The target is the two-component system response regulator from Rhodospirillales, possibly one domain of it.

Target sequence: MAKTILVIEHNKLHLKLFNDILQANSFNTVLTSDERKAIELAKAHYPDLIIMGIRMPSLSDLDTTKLIKSEDDLKEIPIIAVTALTMKDDERNICDSGCDAYIKKPISVVPFIKTIQDFLR

Starting nanobody, numbered sequentially from its first residue: QVQLVESGGGLVQAGGSLRLSCAASGSTVSDNSMGWYRQAPGKQRELVAAISRRGTLDYADSVKGRFTISRDNAKNTVYLQMNSLKPGDTAVYYCNLKRESGGVVVIYWGQGTQVTVSS

Predicted starting complex, target first:
């Protein structure tokens, strides 16, 4: 049974890129460019993994990650944060969000897919 | 599989000291960034102390001069020496390990150890 990945990414070109990569690797996807819909979509679809695009220094994206991890029925879903890290404190803020892994943009396809597969085993 | 096991927590009077230990397996403390975090009831988990692969140290302002992070590569263990403890240091303390490969950082957490500081 194919795994479902929820992707939150505000840059629509990056969202399309992530979707194309995931679809090519036989994942089902649920997509949004609006982090405010993340919890709604997670509860509607109960994805096997969440990819969270983080705009630094956006507090809304980080707070959304924290909120997902605080929900009893969602907190076990792995969250991989994807972001352009531009300042020293960016890494601290991402780690504090409760994400399970983070990836620096620009992504490399092979490590990106490998990491997803490792979390879904 | 990476596992982290914290120990050394307990009940201590204000002004006292504790040493927390984090024993790692499935990965090495010398090859990775290691950290201690804490979470008090009703609060968000916050960084306490971190040590990078290269030995660079980072401390929360609230613990500078009182807490020291160190590692023992031979025992594959990271320590947090906590001196001059205050009731505000009461929390569950978590160890983490950040493994970086191919532009990806995976974060592993221990189960935590309770520290309670009585006034």
């Amino acid at each position: 049974m194919a795994k479902t990945i929820l992707v939150i990414e505000h840059n629509k070109l990056h969202l399309k890129l992530f979707n194309d990569i995931l679809q090519a690797n036989s994942f089902n996807t649920v997509l949004t460019s609006d982090e405010r819909k993340a919890i709604e979509l997670a509860k509607a679809h109960y994805p096997d993994l969440i990819i969270m695009g983080i705009r630094m220094p956006s507090l809304s994206d980080l707070d959304t990650t924290k909120l997902i991890k605080s929900e009893d029925d969602l907190k076990e879903i792995p969250i991989i944060a994807v972001t352009a890290l531009t300042m020293k404190d960016d890494e601290r803020n991402i780690c504090d969000s409760g994400c399970d892994a983070y990836i620096k943009k620009p992504i490399s396809v092979v490590p990106f897919i490998k990491t997803i597969q490792d979390f879904l085993r | 599989q990476v596992q982290l096991v914290e120990s050394g927590g307990g009940l201590v009077q204000a002004g006292g000291s504790l040493r927390l230990s984090c024993a790692a397996s499935g990965s090495t403390v010398s090859d990775n960034s290691m950290g201690w975090y804490r979470q008090a009831p009703g609060k968000q988990r916050e960084l306490v102390a971190a040590i990078s692969r290269r030995g660079t140290l980072d401390y929360a302002d609230s613990v500078k001069g009182r807490f020291t992070i160190s590692r023992d590569n031979a025992k594959n263990t990271v320590y947090l020496q906590m001196n001059s403890l205050k009731p505000g240091d009461t929390a569950v303390y978590y160890c983490n390990l950040k493994r970086e490969s191919g532009g990806v950082v995976v974060i592993y957490w221990g189960q935590g150890t309770q520290v309670t500081v009585s006034s």

All the structures here are computed, and the binding changes come from a structure prediction model's own scoring of the interface; nothing was measured in a lab.

The first candidate carried Val105Ser. Val105 sits in CDR3, where its backbone hydrogen-bonded with the backbone of the target's Tyr102 and its side chain rested against that same strand residue. What Val105Ser was predicted to do to binding was weaken it, so the start remained the baseline. Ser105 kept both contacts in the model, so the contact pattern doesn't explain the drop. A plausible reason is that serine is smaller and more polar, and offers less greasy surface to the tyrosine.

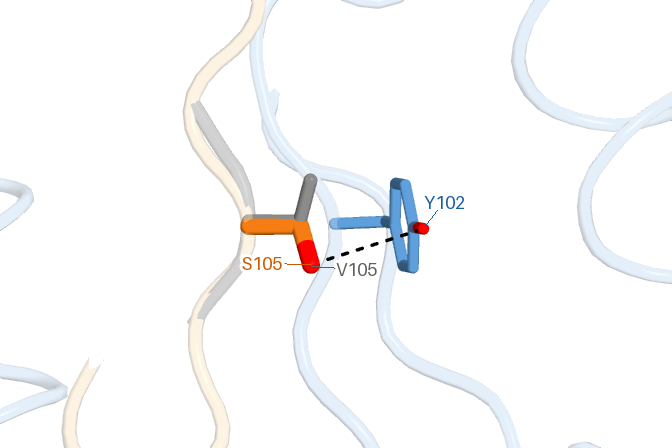
Close-up of Val105Ser, with the old side chain in gray, the new one in orange and the target's Tyr102 in blue. Here and below, any dashes link polar atoms that lie close in one sampled model; the text counts only contacts that most of the models share.

Next came Glu100Asp, also in CDR3. Glu100 formed a salt bridge with the target's Lys104. Per the model, binding after Glu100Asp, relative to the baseline, moved neither up nor down, and the edit was not kept. Asp100 has the same charge on a shorter side chain, and it held no steady contact with the target. Losing the bridge at no visible cost suggests it was adding little to the predicted affinity.

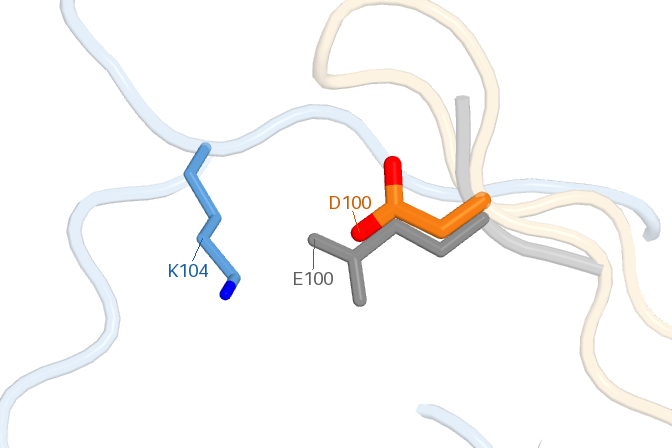
Close-up of Glu100Asp beside the target's Lys104.

The following candidate had Ile107Phe. Ile107, late in CDR3, lay against the target's Cys95 and Tyr102 and paired backbone to backbone with Asp100. In comparison to the baseline, the binder carrying Ile107Phe showed a predicted gain in affinity for the target, and it became the new baseline. Phe107 kept the backbone bond and also reached the target's Glu91, Ile94, Cys99 and Asp100 with its side chain, while the binder's Trp109 came into contact with Cys95. The likely reason is the larger nonpolar surface of the aromatic ring.

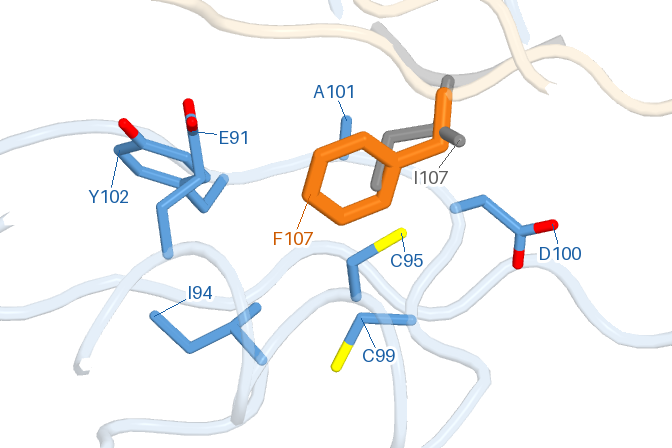
Close-up of Ile107Phe among the target's Glu91, Ile94, Cys95, Cys99, Asp100, Ala101 and Tyr102.

Then Val104Phe. Val104 is a CDR3 residue whose side chain sat against the target's Ile103, Pro111 and Thr115. Val104Phe on the target: probable impairment, by the model's reckoning, so the baseline stood. Phe104 held all of those contacts and added Phe112, so more contact did not mean better predicted binding. The ring may simply be too bulky for this spot.

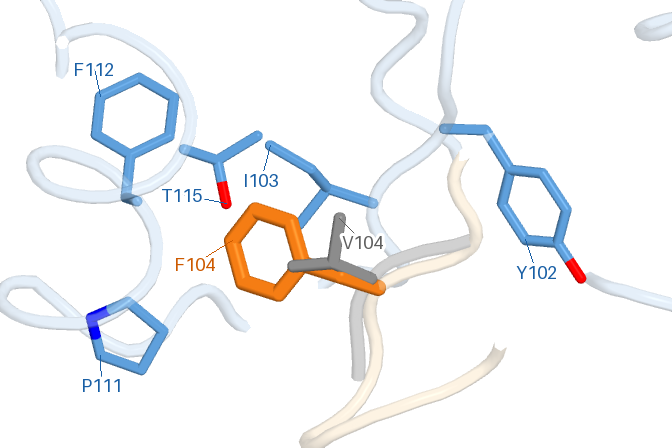
Close-up of Val104Phe with the target's Tyr102, Ile103, Pro111, Phe112 and Thr115.

Gly103Tyr was the next edit. Gly103, in CDR3, has no side chain to offer, and touched the target through a backbone-to-backbone hydrogen bond with Lys104. What Gly103Tyr was predicted to do to binding was leave it as is, and the glycine stayed. Tyr103 kept the backbone bond and laid its side chain against Lys104. That extra contact with a flexible, charged residue seemingly bought nothing.

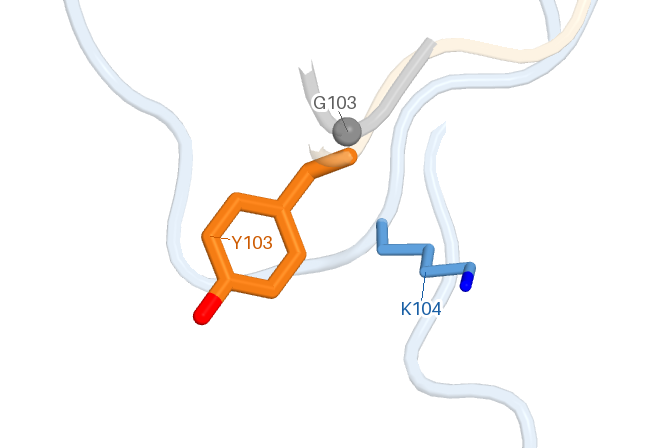
Close-up of Gly103Tyr at the target's Lys104.

Back at position 105, the next candidate carried Val105Leu, replacing the valine that rested on the target's Tyr102. Per the model, binding after Val105Leu, relative to the baseline, moved sharply downward, and the edit was dropped. Leu105 kept both Tyr102 contacts and touched Glu91 too, and the binder's Asp58 gained a salt bridge with the target's Arg92. Phe107, however, lost its contact with Glu91. The contacts alone don't account for so large a fall; the extra bulk may disturb the neighboring fit.

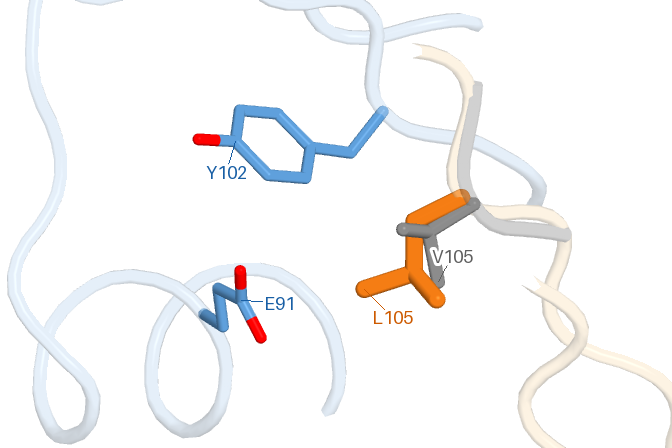
Close-up of Val105Leu near the target's Glu91 and Tyr102.

Phe107Ser followed. In the baseline, Phe107 spread over the target's Glu91, Ile94, Cys95, Cys99, Asp100 and Tyr102, with its backbone bonded to Asp100. In comparison to the baseline, the binder carrying Phe107Ser showed a large predicted loss of affinity for the target, so Phe107 stayed. The model could no longer place the binder reliably, which leaves no new contacts to interpret. Swapping a large nonpolar ring for a tiny polar side chain is the probable cause.

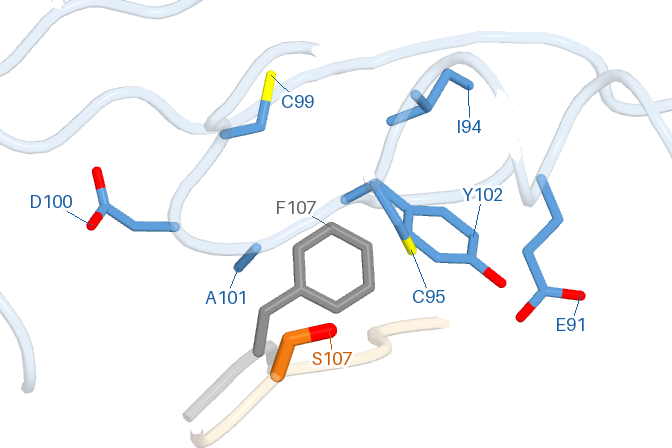
Close-up of Phe107Ser with the target's Glu91, Ile94, Cys95, Cys99, Asp100, Ala101 and Tyr102.

Val104Trp put a different aromatic where Val104 met the target's Ile103, Pro111 and Thr115. Val104Trp on the target: probable impairment, again only as predicted, and the baseline was unchanged. Trp104 touched the same three residues, while Phe107 lost Glu91. As with Val104Phe, excess size is a reasonable guess.

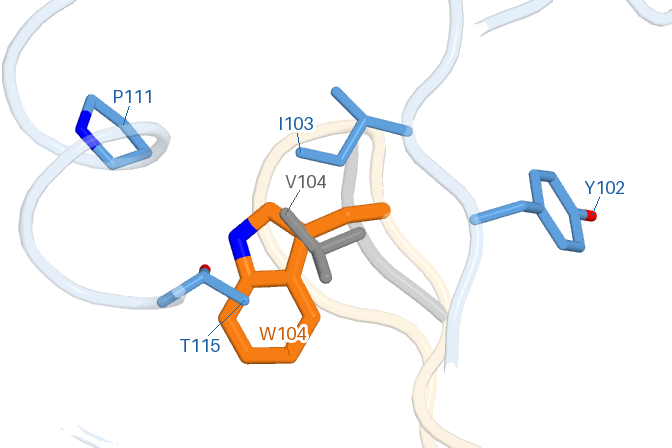
Close-up of Val104Trp with the target's Tyr102, Ile103, Pro111 and Thr115.

The next edit was Val105Glu, at the same valine over the target's Tyr102. What Val105Glu was predicted to do to binding was weaken it severely, and the valine was retained. No dependable placement of the binder came out of the model, so its contacts can't be read. A negative charge in place of a nonpolar side chain probably suits this spot poorly, with the target's acidic Glu91 close by.

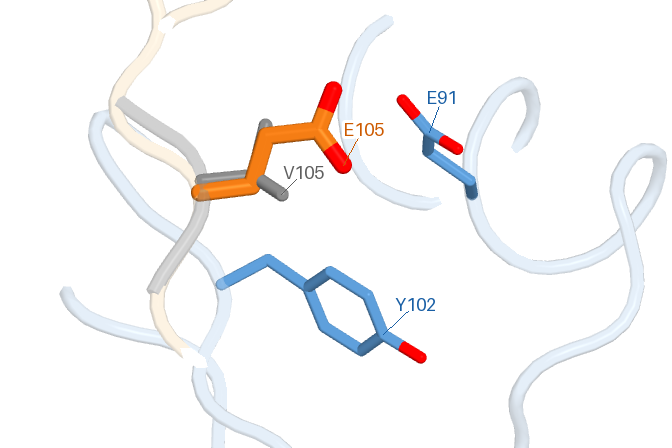
Close-up of Val105Glu near the target's Glu91 and Tyr102.

Val105Ile tried a branched side chain one carbon larger than the valine on Tyr102. Per the model, binding after Val105Ile, relative to the baseline, moved downward, so Val105 remained. The contacts changed just as they had with leucine: Tyr102 kept, Glu91 added, Asp58 bridged to the target's Arg92, and Phe107 off Glu91. They don't explain the loss, though even modest added size may be unwelcome here.

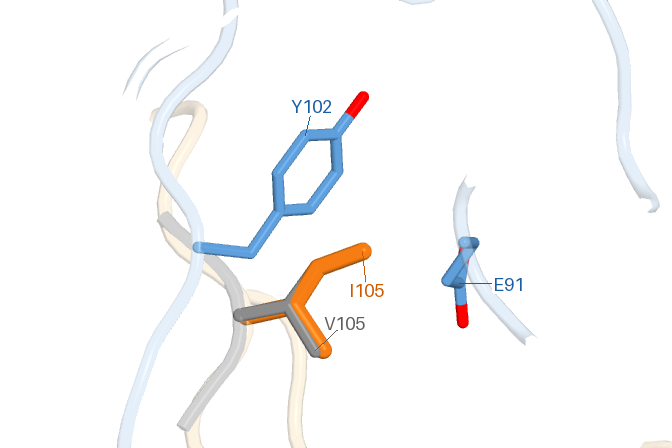
Close-up of Val105Ile near the target's Glu91 and Tyr102.

Lys98Phe moved to the start of CDR3, where Lys98 lay along the target's helix against Glu91 and Cys95. In comparison to the baseline, the binder carrying Lys98Phe showed a predicted gain in affinity for the target. It was carried forward, joining Phe107. Phe98 covered Arg92 as well as Glu91 and Cys95, and the binder's Met34 (through its backbone), Tyr37 and Asn96 all picked up hydrogen bonds to Arg92. Phe107 lost Glu91. The broader nonpolar ring probably suits this helix surface better than a lysine chain.

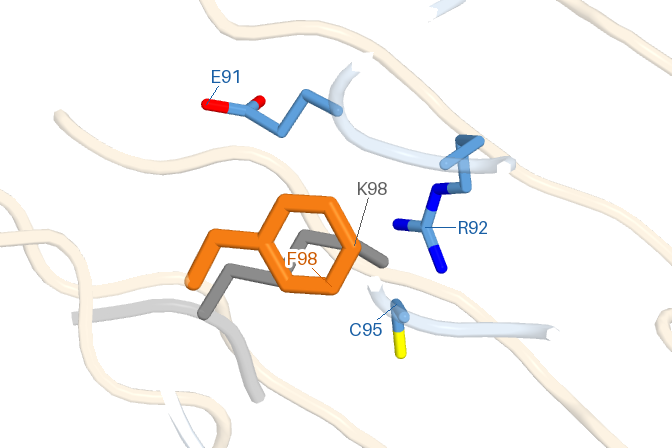
Close-up of Lys98Phe on the target's Glu91, Arg92 and Cys95.

On this new baseline came Phe107Ile. Phe107 now touched the target's Ile94, Cys95, Cys99, Asp100, Ala101 and Tyr102. Phe107Ile on the target: probable impairment, and a large one in the model's view, so the phenylalanine stayed. Ile107 kept the backbone bond to Asp100, but its side chain reached only Cys95 and Asp100. Asn96 also lost its bond to Arg92. The smaller side chain likely leaves too much of the surface uncovered.

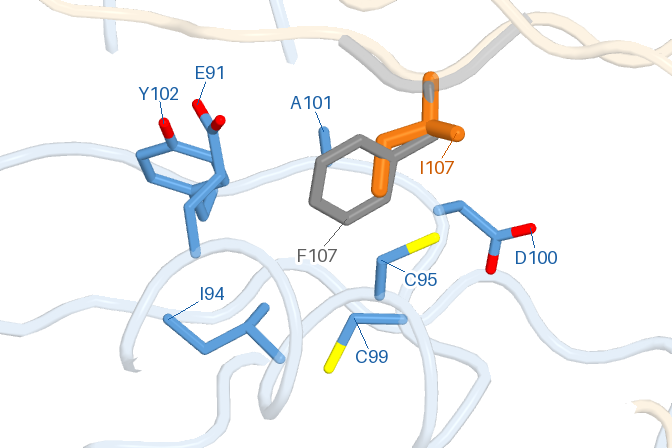
Close-up of Phe107Ile with the target's Glu91, Ile94, Cys95, Cys99, Asp100, Ala101 and Tyr102.

Met34Glu came next. Met34 is in CDR1 and met the target's Arg92 through a backbone hydrogen bond. What Met34Glu was predicted to do to binding was leave it as is, and it was not adopted. Glu34 made the same bond, and the binder's Leu47 moved onto Arg92. Since the recorded contact comes from the backbone, a tolerant side chain makes sense.

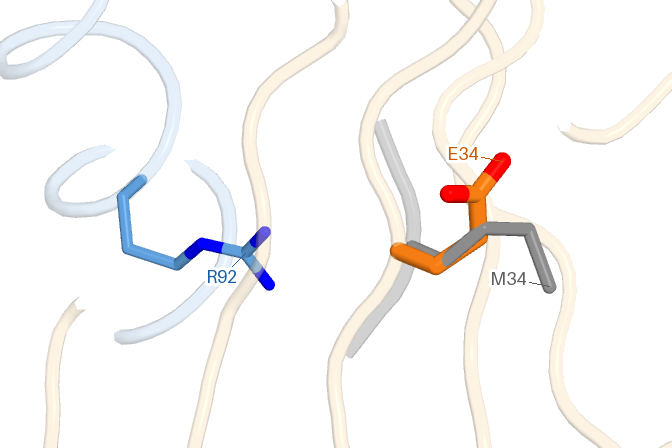
Close-up of Met34Glu at the target's Arg92.

Arg54Glu, in CDR2, replaced an arginine sitting near the target's Lys88, like charge facing like. Per the model, binding after Arg54Glu, relative to the baseline, moved neither up nor down, so Arg54 stayed. Glu54 removed the charge clash but formed no steady contact, which suggests this position lies too far out to matter much.

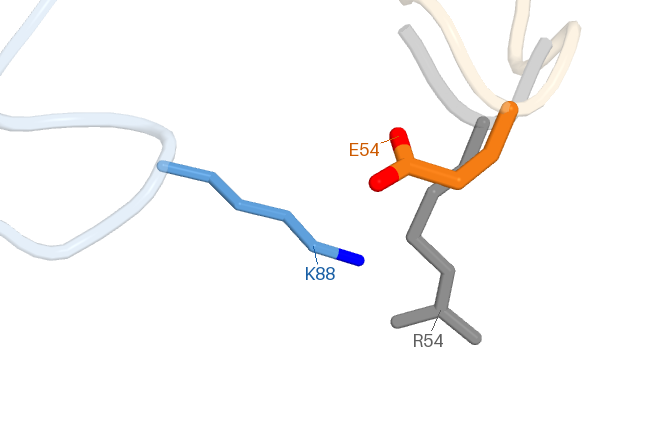
Close-up of Arg54Glu near the target's Lys88.

The next candidate, Phe107Tyr, kept the ring over the target's Ile94, Cys95 and Tyr102 and added a hydroxyl. In comparison to the baseline, the binder carrying Phe107Tyr showed a predicted loss of affinity for the target, and Phe107 was kept. Tyr107 held every earlier contact and gained side-chain hydrogen bonds to the backbone of Glu91 and Cys95, so the contacts don't explain the result. The added polarity in a largely nonpolar setting may be the cost.

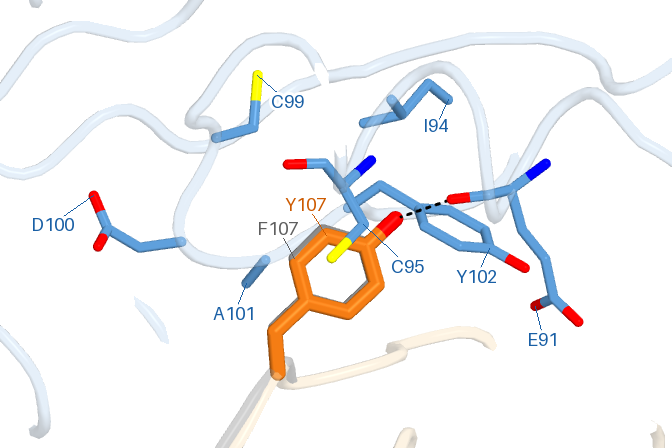
Close-up of Phe107Tyr with the target's Glu91, Ile94, Cys95, Cys99, Asp100, Ala101 and Tyr102.

Phe107Met swapped that same ring for a long, flexible, nonpolar chain. Phe107Met on the target: probable impairment, predicted to be large, and the baseline held. Met107 still touched Ile94, Cys95, Asp100 and Tyr102 but lost Cys99 and Ala101, and Asn96 lost its bond to Arg92. Being nonpolar was apparently not enough without the flat aromatic surface.

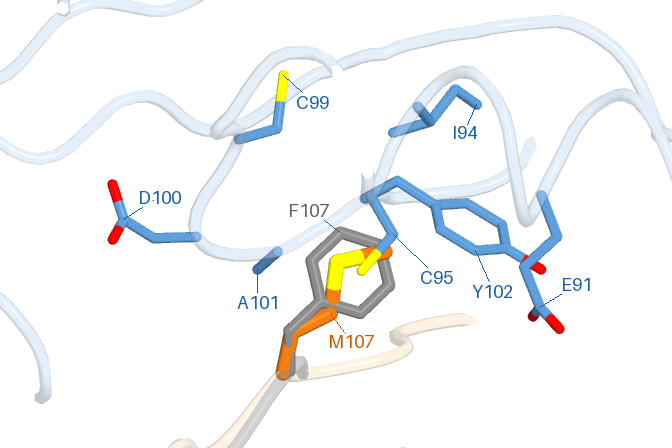
Close-up of Phe107Met with the target's Glu91, Ile94, Cys95, Cys99, Asp100, Ala101 and Tyr102.

Gly103Gln returned to the glycine whose backbone bonded to that of the target's Lys104. What Gly103Gln was predicted to do to binding was strengthen it, and it became the new baseline alongside Phe98 and Phe107. Gln103 kept the backbone bond, while its side chain hydrogen-bonded to the backbone of Lys104, Pro106 and Ser108 and to Ser108's side chain, and lay against Ile103, Ile107 and Pro111. Val104 lost Pro111 and Val106 lost Phe119. The polar amide probably pays off by matching the polar groups of this loop.

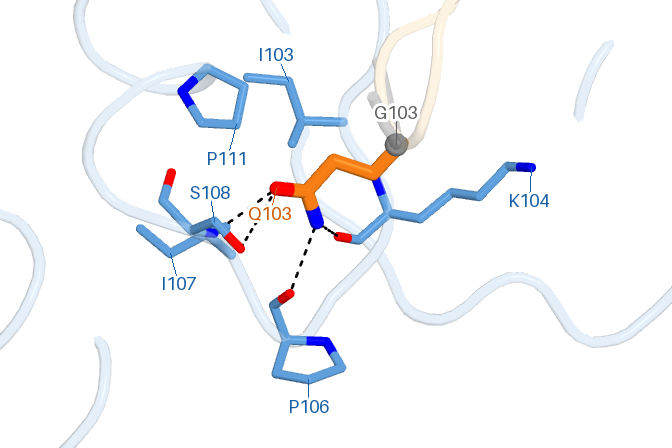
Close-up of Gly103Gln with the target's Ile103, Lys104, Pro106, Ile107, Ser108 and Pro111.

Phe98Lys then put lysine back where Phe98 covered the target's Glu91, Arg92 and Cys95. Per the model, binding after Phe98Lys, relative to the baseline, moved downward, so Phe98 stayed. Lys98 touched only Cys95, and Met34 and Tyr37 lost their bonds to Arg92. Less nonpolar coverage is the likely reason, in keeping with the earlier gain from the reverse edit.

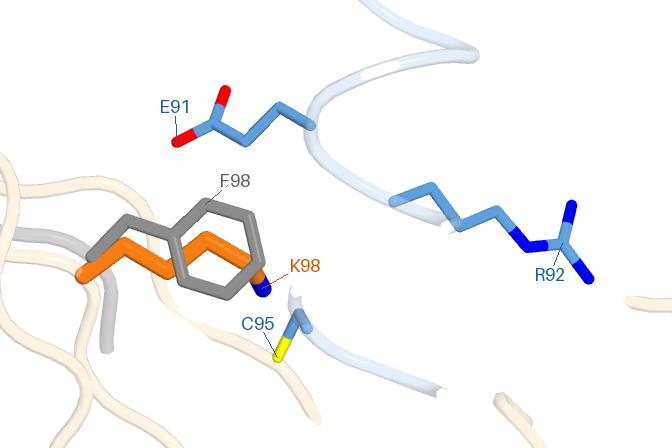
Close-up of Phe98Lys on the target's Glu91, Arg92 and Cys95.

Phe98Glu placed an acid at that same spot. In comparison to the baseline, the binder carrying Phe98Glu showed a large predicted loss of affinity for the target, and it was rejected. Glu98 sat close to the target's Glu91, and Met34 and Tyr37 again lost Arg92, though Asp58 gained a salt bridge with it. Repulsion between like charges, on top of the lost ring, probably explains it.

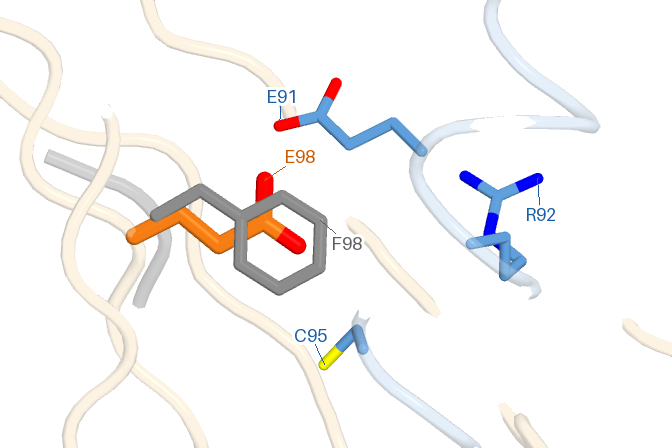
Close-up of Phe98Glu on the target's Glu91, Arg92 and Cys95.

The best design overall was therefore the start plus Lys98Phe/Gly103Gln/Ile107Phe, predicted to bind far better than the start.

Final sequence: QVQLVESGGGLVQAGGSLRLSCAASGSTVSDNSMGWYRQAPGKQRELVAAISRRGTLDYADSVKGRFTISRDNAKNTVYLQMNSLKPGDTAVYYCNLFRESGQVVVFYWGQGTQVTVSS

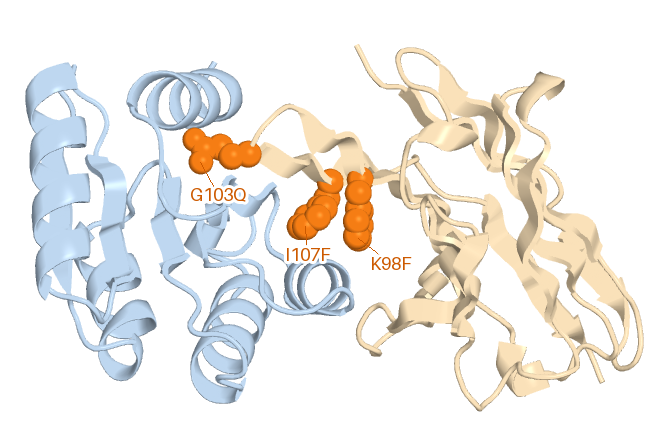
The whole final complex, with the target in pale blue, the binder in pale orange and the side chains that differ from the start as orange spheres.

So what does this target want from a binder? The predictions favor a CDR3 that carries most of the interface. Position 107 needs phenylalanine: isoleucine, methionine, serine and even tyrosine all scored lower over the surface around the target's Cys95 and Tyr102. Position 98 favors phenylalanine over lysine against Glu91, Arg92 and Cys95, and an acid there is best avoided.

Position 103 favors glutamine, which can bond with the loop around Pro106 and Ser108. Tyrosine made no difference there, but it was tried before Phe98 was in place, so the two aren't a strict comparison. Positions 104 and 105 favor valine. Phenylalanine and tryptophan did worse at 104, as did serine, isoleucine, leucine and glutamate at 105, so avoid extra bulk at both and polar or charged side chains at 105.

Positions 34, 54 and 100 look forgiving for the single swaps tried, which makes them poor places to expect large gains, at least as far as these predictions go.